# Mutating a minibinder against pyruvate synthase subunit PorC

The target was pyruvate synthase subunit PorC from Bacillota.

Target sequence: MKSQFMFSGIGGQGAISIGELICTAAMKKGYVVTFAPSYGQEKRGGRTMCQMVVSEEMGSPIISEADLLLVMDERSLKDYEKQVKAGGYLIINSNMVEIKPERTDIHVIYVPANDIAHEIGNAKVANMVALGVAMKHLDFVDVDSVKAELKAVFTGSKERLIPINEAALDRGYQF

Starting binder sequence: MKRRIEIVIEELDDGRYKATIRGYEGDDDDDDDDDEVVYEYRAMGVENPEEFAELVEELVEEIIKKMQ

A model of the two together, with the target as the first chain:
Amino acid sequence: MKSQFMFSGIGGQGAISIGELICTAAMKKGYVVTFAPSYGQEKRGGRTMCQMVVSEEMGSPIISEADLLLVMDERSLKDYEKQVKAGGYLIINSNMVEIKPERTDIHVIYVPANDIAHEIGNAKVANMVALGVAMKHLDFVDVDSVKAELKAVFTGSKERLIPINEAALDRGYQF
Amino acid sequence: MKRRIEIVIEELDDGRYKATIRGYEGDDDDDDDDDEVVYEYRAMGVENPEEFAELVEELVEEIIKKMQ
Repeated sequence: MKSQFMFSGIGGQGAISIGELICTAAMKKGYVVTFAPSYGQEKRGGRTMCQMVVSEEMGSPIISEADLLLVMDERSLKDYEKQVKAGGYLIINSNMVEIKPERTDIHVIYVPANDIAHEIGNAKVANMVALGVAMKHLDFVDVDSVKAELKAVFTGSKERLIPINEAALDRGYQF
Repeated sequence: MKRRIEIVIEELDDGRYKATIRGYEGDDDDDDDDDEVVYEYRAMGVENPEEFAELVEELVEEIIKKMQ
């Protein structure tokens, strides 16, 4: 098994932090994982990206085509849409993306991630909502594994953030 | 422009390997404390040390190409 996942969005730590959670959860389940965060010049303009390869056996660590791409803004869609495999998944934050993808050979899912995060009570968990949607289509991790990793990472004063992030993940997964 | 690559290799509790490979860039007049990470790979979960070494080599070569 080999699965290639890309997550790209508006800046800050959201996209990379979510990639780190999935990477660690997958590694703990026994997979080989390569994780490649991107820190390009757009970090001053706010955009970040991460790429992940998850496999049962070691193979090429370099992303070729994505089985699933999650985009949180229009520039990410324009930049990375072409990298999705035919028959793969493209998940789009419909609150921040008004253009439509050009591909007709992939599964497109629109999620109003910012609206859902607002309903939960914290606008800053939109990326976690979108991750929940994506996890329905990722075979190498499950929601409980990611929640366990959230609890392991969010310690001390950050423990108060666990319930809202778990709620966001659940809402996305049930979308 | 000053450039360096850092490689950190860890043996995990279960005997599998993890590597963090970071490419840094800074201004010619900066010291190393001000350098910024511009490229990064993390590879984890590899059990066989020869395969792990090959993976690390491939990632280092990729970072070198990107920093050219």

Every structure described here, and every gain, loss or lack of change, is a computed estimate rather than a measurement.

## L12Q, E58D and E62D

This variant was disfavored by the calculation, so the starting design remained the parent. On the binder's first strand, L12 had packed against target M27, whereas the polar Q12 only grazed it. In the binder's helix, the shorter D58 and D62 still met target P61 and I62, respectively, and L59 gained a contact with target T34. Poorer hydrophobic cover of M27 may have contributed, but no mutation was tested alone.

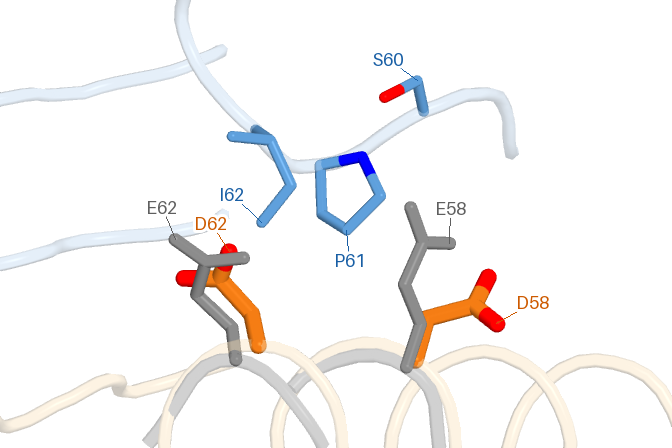
E58D and E62D are shown beside target S60, P61 and I62, with old side chains in gray, new ones in orange and target residues in blue. Here and below, any dashes link polar atoms that lie close in one sampled model; the text goes by what most predictions agree on, which may be fewer bonds.

## E11Q, R42Q and A43L

The predicted effect was positive, and this variant became the parent. On the binder's third strand, Q42 gave up the arginine's salt bridge to target E20 but kept both the packing and the backbone hydrogen bond with target F35. L43 lightly brushed target V32, V33 and T34, binder M44 gained packing on target V33, and position 11 had no steady contact before or after. The salt bridge was evidently dispensable here, although the gain cannot be assigned to any one mutation.

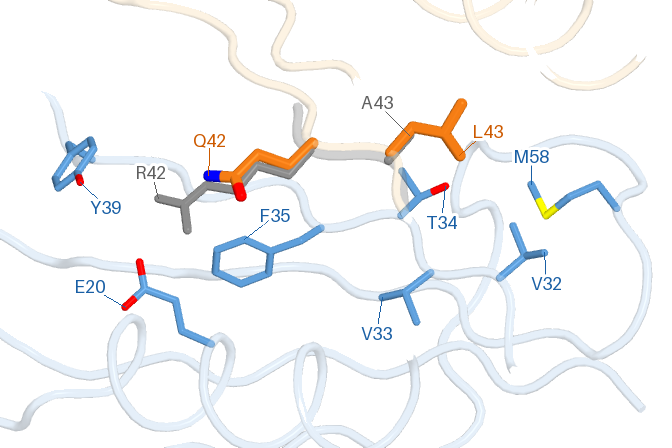
R42Q and A43L are shown with target E20, V32, V33, T34, F35, Y39 and M58.

## R16L, E40Y and Q42Y

The calculation strongly disfavored this combination, which yielded no reliable binding pose. In the parent, binder R16, on the second strand, had packed on target M27 and hydrogen-bonded to its backbone, something a leucine side chain cannot do. E40 and Q42 had rested on target P37 and F35. Tyrosines might have crowded that surface, but without a trustworthy pose this remained a guess.

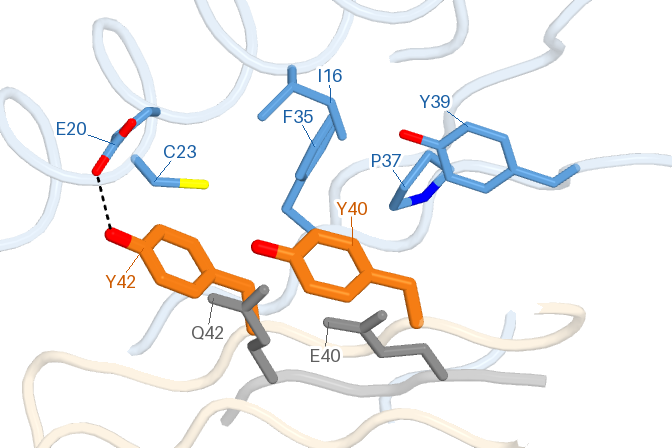
Q42Y and E40Y are shown with target I16, E20, C23, F35, P37 and Y39.

## Q42T, M44V and E58N

These mutations had a large negative predicted effect. Binder T42 and V44 preserved the backbone hydrogen bonds to target F35 and V33, and V44 still packed on target M27 and V33. However, T42 no longer packed on F35, and N58 lost the glutamate's hydrogen bond to target S60 and its packing on S60 and P61. This suggested that strand pairing needed support from side chains long enough to reach the target.

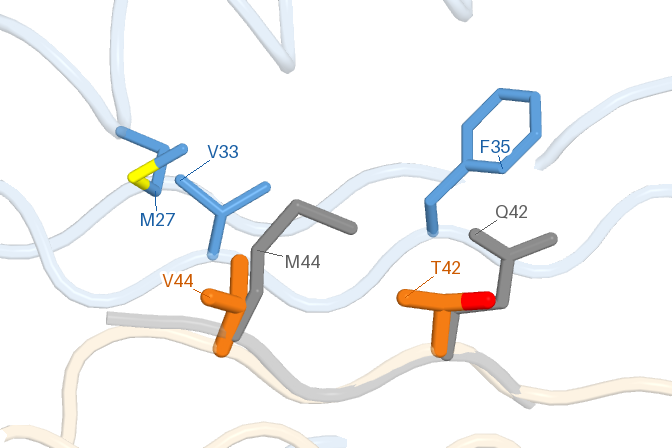
M44V and Q42T are shown with target M27, V33 and F35.

## E36K

E36K was favored by the calculation and was carried into the new parent. On the binder's third strand, E36 had lain against target K43, whereas K36 had no steady partner. Binder M44 also lost its packing on target V33. The contacts did not explain the gain. One possibility is that lysine eased repulsion within the very acidic stretch of binder around it.

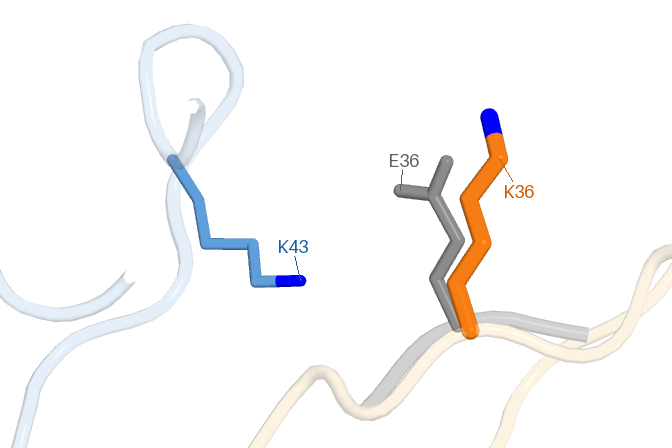
E36K is shown with target K43.

## D33E

The predicted effect was essentially neutral, and the parent was retained. Position 33 lay in the binder's acidic loop and made no steady target contact as either residue. Lengthening the side chain while keeping its charge presumably changed little there.

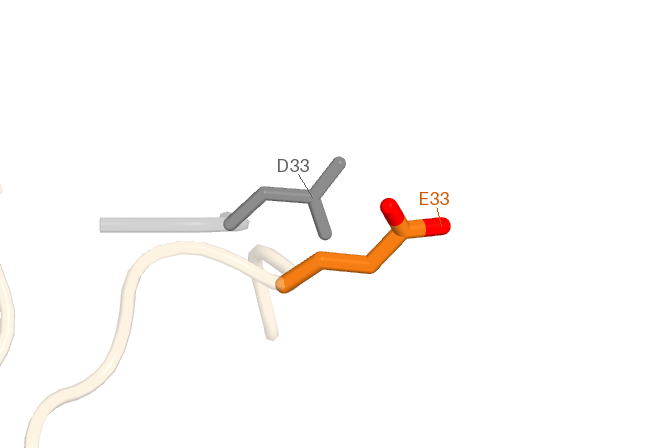
D33E is shown with no target residue close enough to be drawn.

## G45D

G45D was heavily disfavored by the calculation. On the binder's third strand, G45 had sat just within reach of target M27, Y31 and V32. D45 packed on M27, and M44 regained target V33, but the surroundings suffered: binder L12 lost M27, R16 lost its hydrogen bond to the M27 backbone, and V46 lost target V32. Glycine has no side chain, so it probably allowed a close approach that aspartate obstructed.

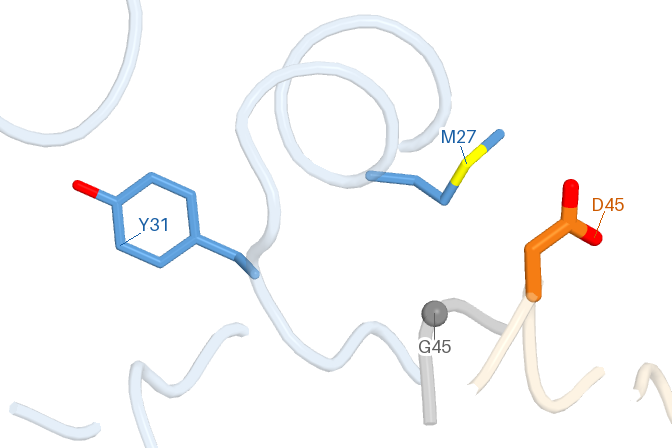
G45D is shown with target M27 and Y31.

## E40A, G45S and L59A

The predicted effect was strongly negative, and the complex could not be modelled with confidence. In the parent, binder E40 had packed on target P37 and hydrogen-bonded to target Y39, while L59, in the helix, had packed on target P61. The alanines trimmed away the groups responsible, and serine added bulk at the apparently tight position 45. Any of these changes could have mattered.

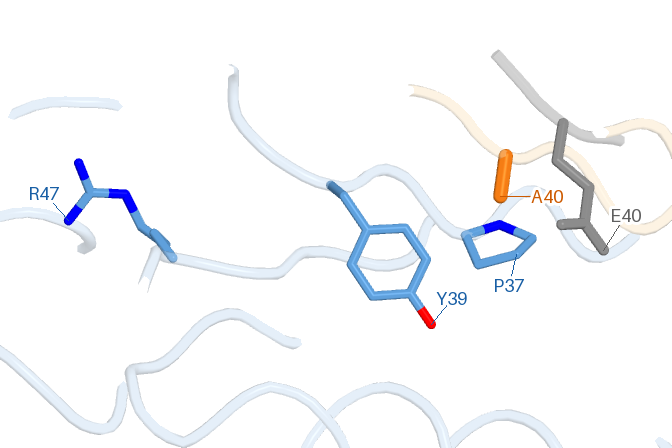
E40A is shown with target P37, Y39 and R47.

## Q42P

The calculation disfavored Q42P by a wide margin and found no dependable pose. Binder Q42 had paired with target F35 backbone to backbone, as well as packing against it. Proline lacks an amide hydrogen and fits poorly within a β-strand, so it probably disrupted the pairing between the proteins.

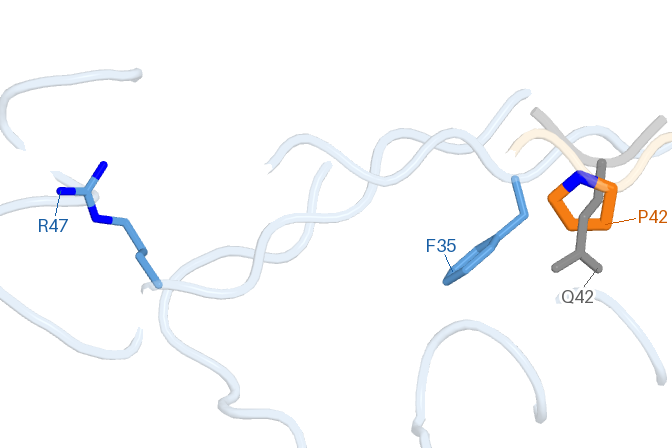
Q42P is shown with target F35 and R47.

## D35M, E50D and E58I

This variant had a positive predicted effect and replaced the parent. Binder positions 35, in the loop, and 50, in the helix, had no steady target contacts before or after. E58 had hydrogen-bonded to target S60 and packed on P61 and I62, whereas I58 packed only on P61. A nonpolar side chain may suit the proline ring, consistent with the poorer variants carrying D58 or N58. Still, I58 was never isolated, and D35M also removed a charge from the acidic loop.

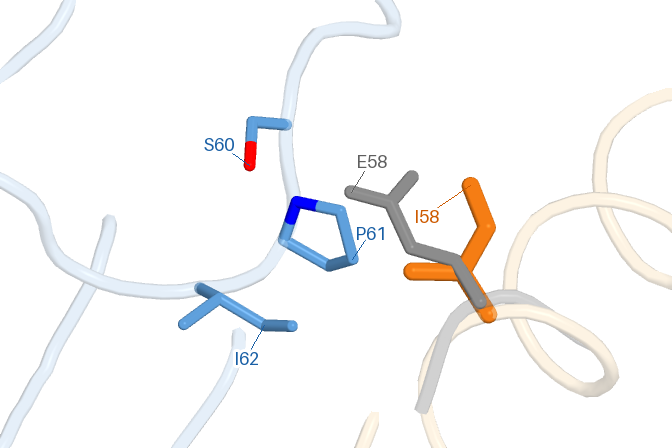
E58I is shown with target S60, P61 and I62.

## G45R

For G45R, the predicted effect was large and negative. Like aspartate before it, binder R45 packed on target M27, while L12 lost its packing there and R16 lost its hydrogen bond. Binder Y41 also lost target T34. Since opposite charges caused similar damage, lack of room was a likelier explanation than electrostatics.

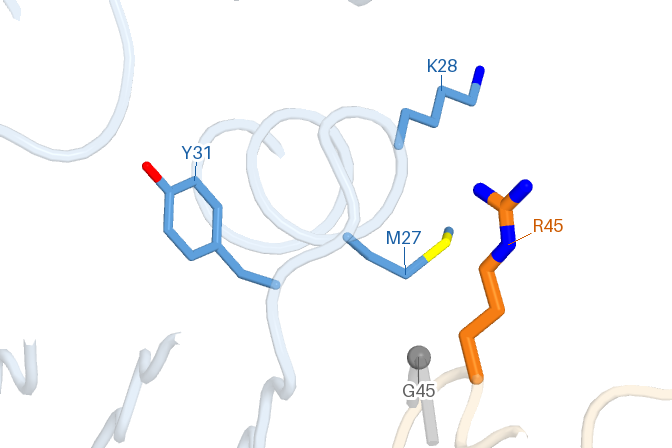
G45R is shown with target M27, K28 and Y31.

## L12I, V38L and L59M

Together, these substitutions were strongly disfavored by the calculation. Binder I12 still packed on target M27, and position 38, on the third strand, swapped a glancing contact with target Y39 for one with target Q41. M59 kept target P61 and added T34, while binder Y41 lost T34. Methionine may have displaced the tyrosine, but these modest shifts did not clearly account for so large a drop.

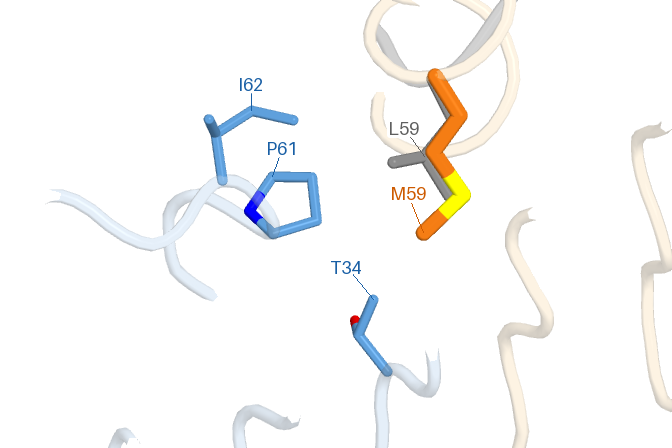
L59M is shown with target T34, P61 and I62.

## L59K

On its own, L59K had a markedly negative predicted effect. Binder L59 had packed on target P61, but K59 made no steady contact. Binder L55 and I58 lost P61 too, and Y41 lost target A36. New contacts from R16 to target G30 and from V46 to target M58 did not compensate. Leucine therefore seemed to help seat the helix on this nonpolar patch, a role for which charged lysine was poorly suited.

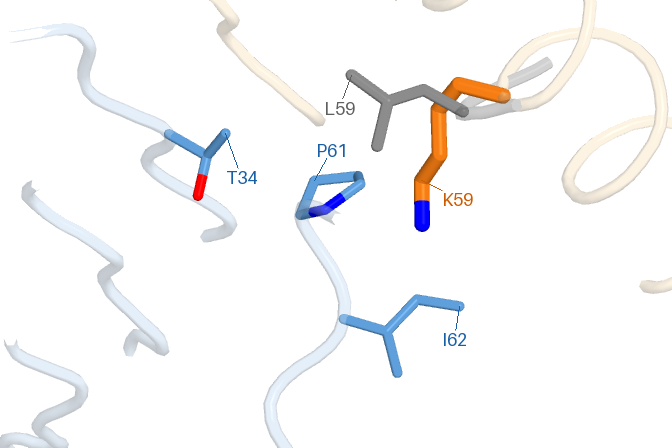
L59K is shown with target T34, P61 and I62.

## R16Y, E54K and L59A

The calculation strongly disfavored this variant. Binder Y16 packed on target M27 without the arginine's hydrogen bond to its backbone, and L12 lost M27. In the helix, A59 scarcely reached target P61. K54 gained packing on target M58, where E54 had lacked a partner, and L43 gained target T34. Weakened contacts at M27 and P61 plausibly outweighed these additions, though their shares could not be separated.

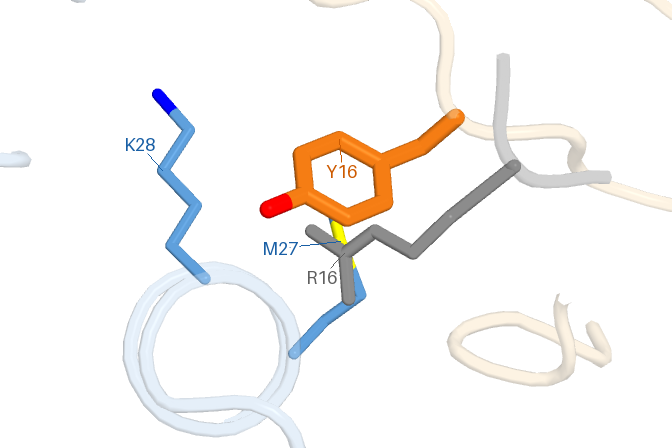
R16Y is shown with target M27 and K28, with the old binder laid onto the new pose.

## Q42A, L55F and L59K

The predicted effect of this combination was sharply negative. Binder A42 kept the backbone hydrogen bond to target F35 but lost the packing. In the helix, F55 retained target P61 and lost target M58, which L43 now touched. K59 this time packed on P61 and hydrogen-bonded to its backbone, yet binder Y41 lost target T34 and E62 lost target I62. Even with a partner, lysine apparently failed to replace leucine, although the other mutations may have added to the loss.

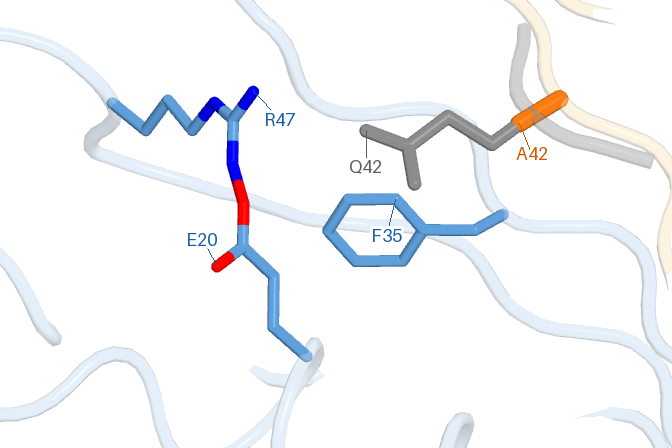
Q42A is shown with target E20, F35 and R47.

## The best design and what the predictions favor

The best design carried E11Q, D35M, E36K, R42Q, A43L, E50D and E58I. It was strongly favored over the start by the calculation, and its interface was predicted with confidence.

Final binder sequence: MKRRIEIVIEQLDDGRYKATIRGYEGDDDDDDDDMKVVYEYQLMGVENPDEFAELVEILVEEIIKKMQ

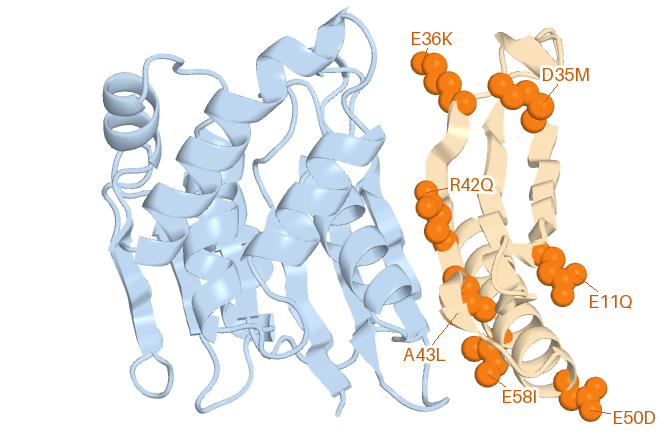
The whole final complex is shown with the target in pale blue, the binder in pale orange and side chains that differ from the start as orange spheres.

The predictions favor a binder strand that pairs with target V33 and F35 through the backbones of positions 44 and 42. Glutamine at 42 also packs on F35, with no need for a salt bridge to target E20. Proline there is best avoided, and threonine, alanine and tyrosine appeared only in disfavored combinations. Along the same strand, binder V37, E40 and Y41 cover target Y39, P37 and the T34/A36 surface, respectively.

Around target M27, the predictions favor nonpolar L12 and M44, an arginine at 16 to donate a hydrogen bond to the target backbone, and glycine at 45 to leave room. Around target P61, they favor aliphatic L55, I58 and L59, with L55 also covering target M58 and E62 resting on target I62. Leucine at 59 is especially worth keeping, since every variant that replaced it fared much worse. The clearest changes to avoid are a side chain at 45, lysine at 59 and anything that breaks the strand pairing.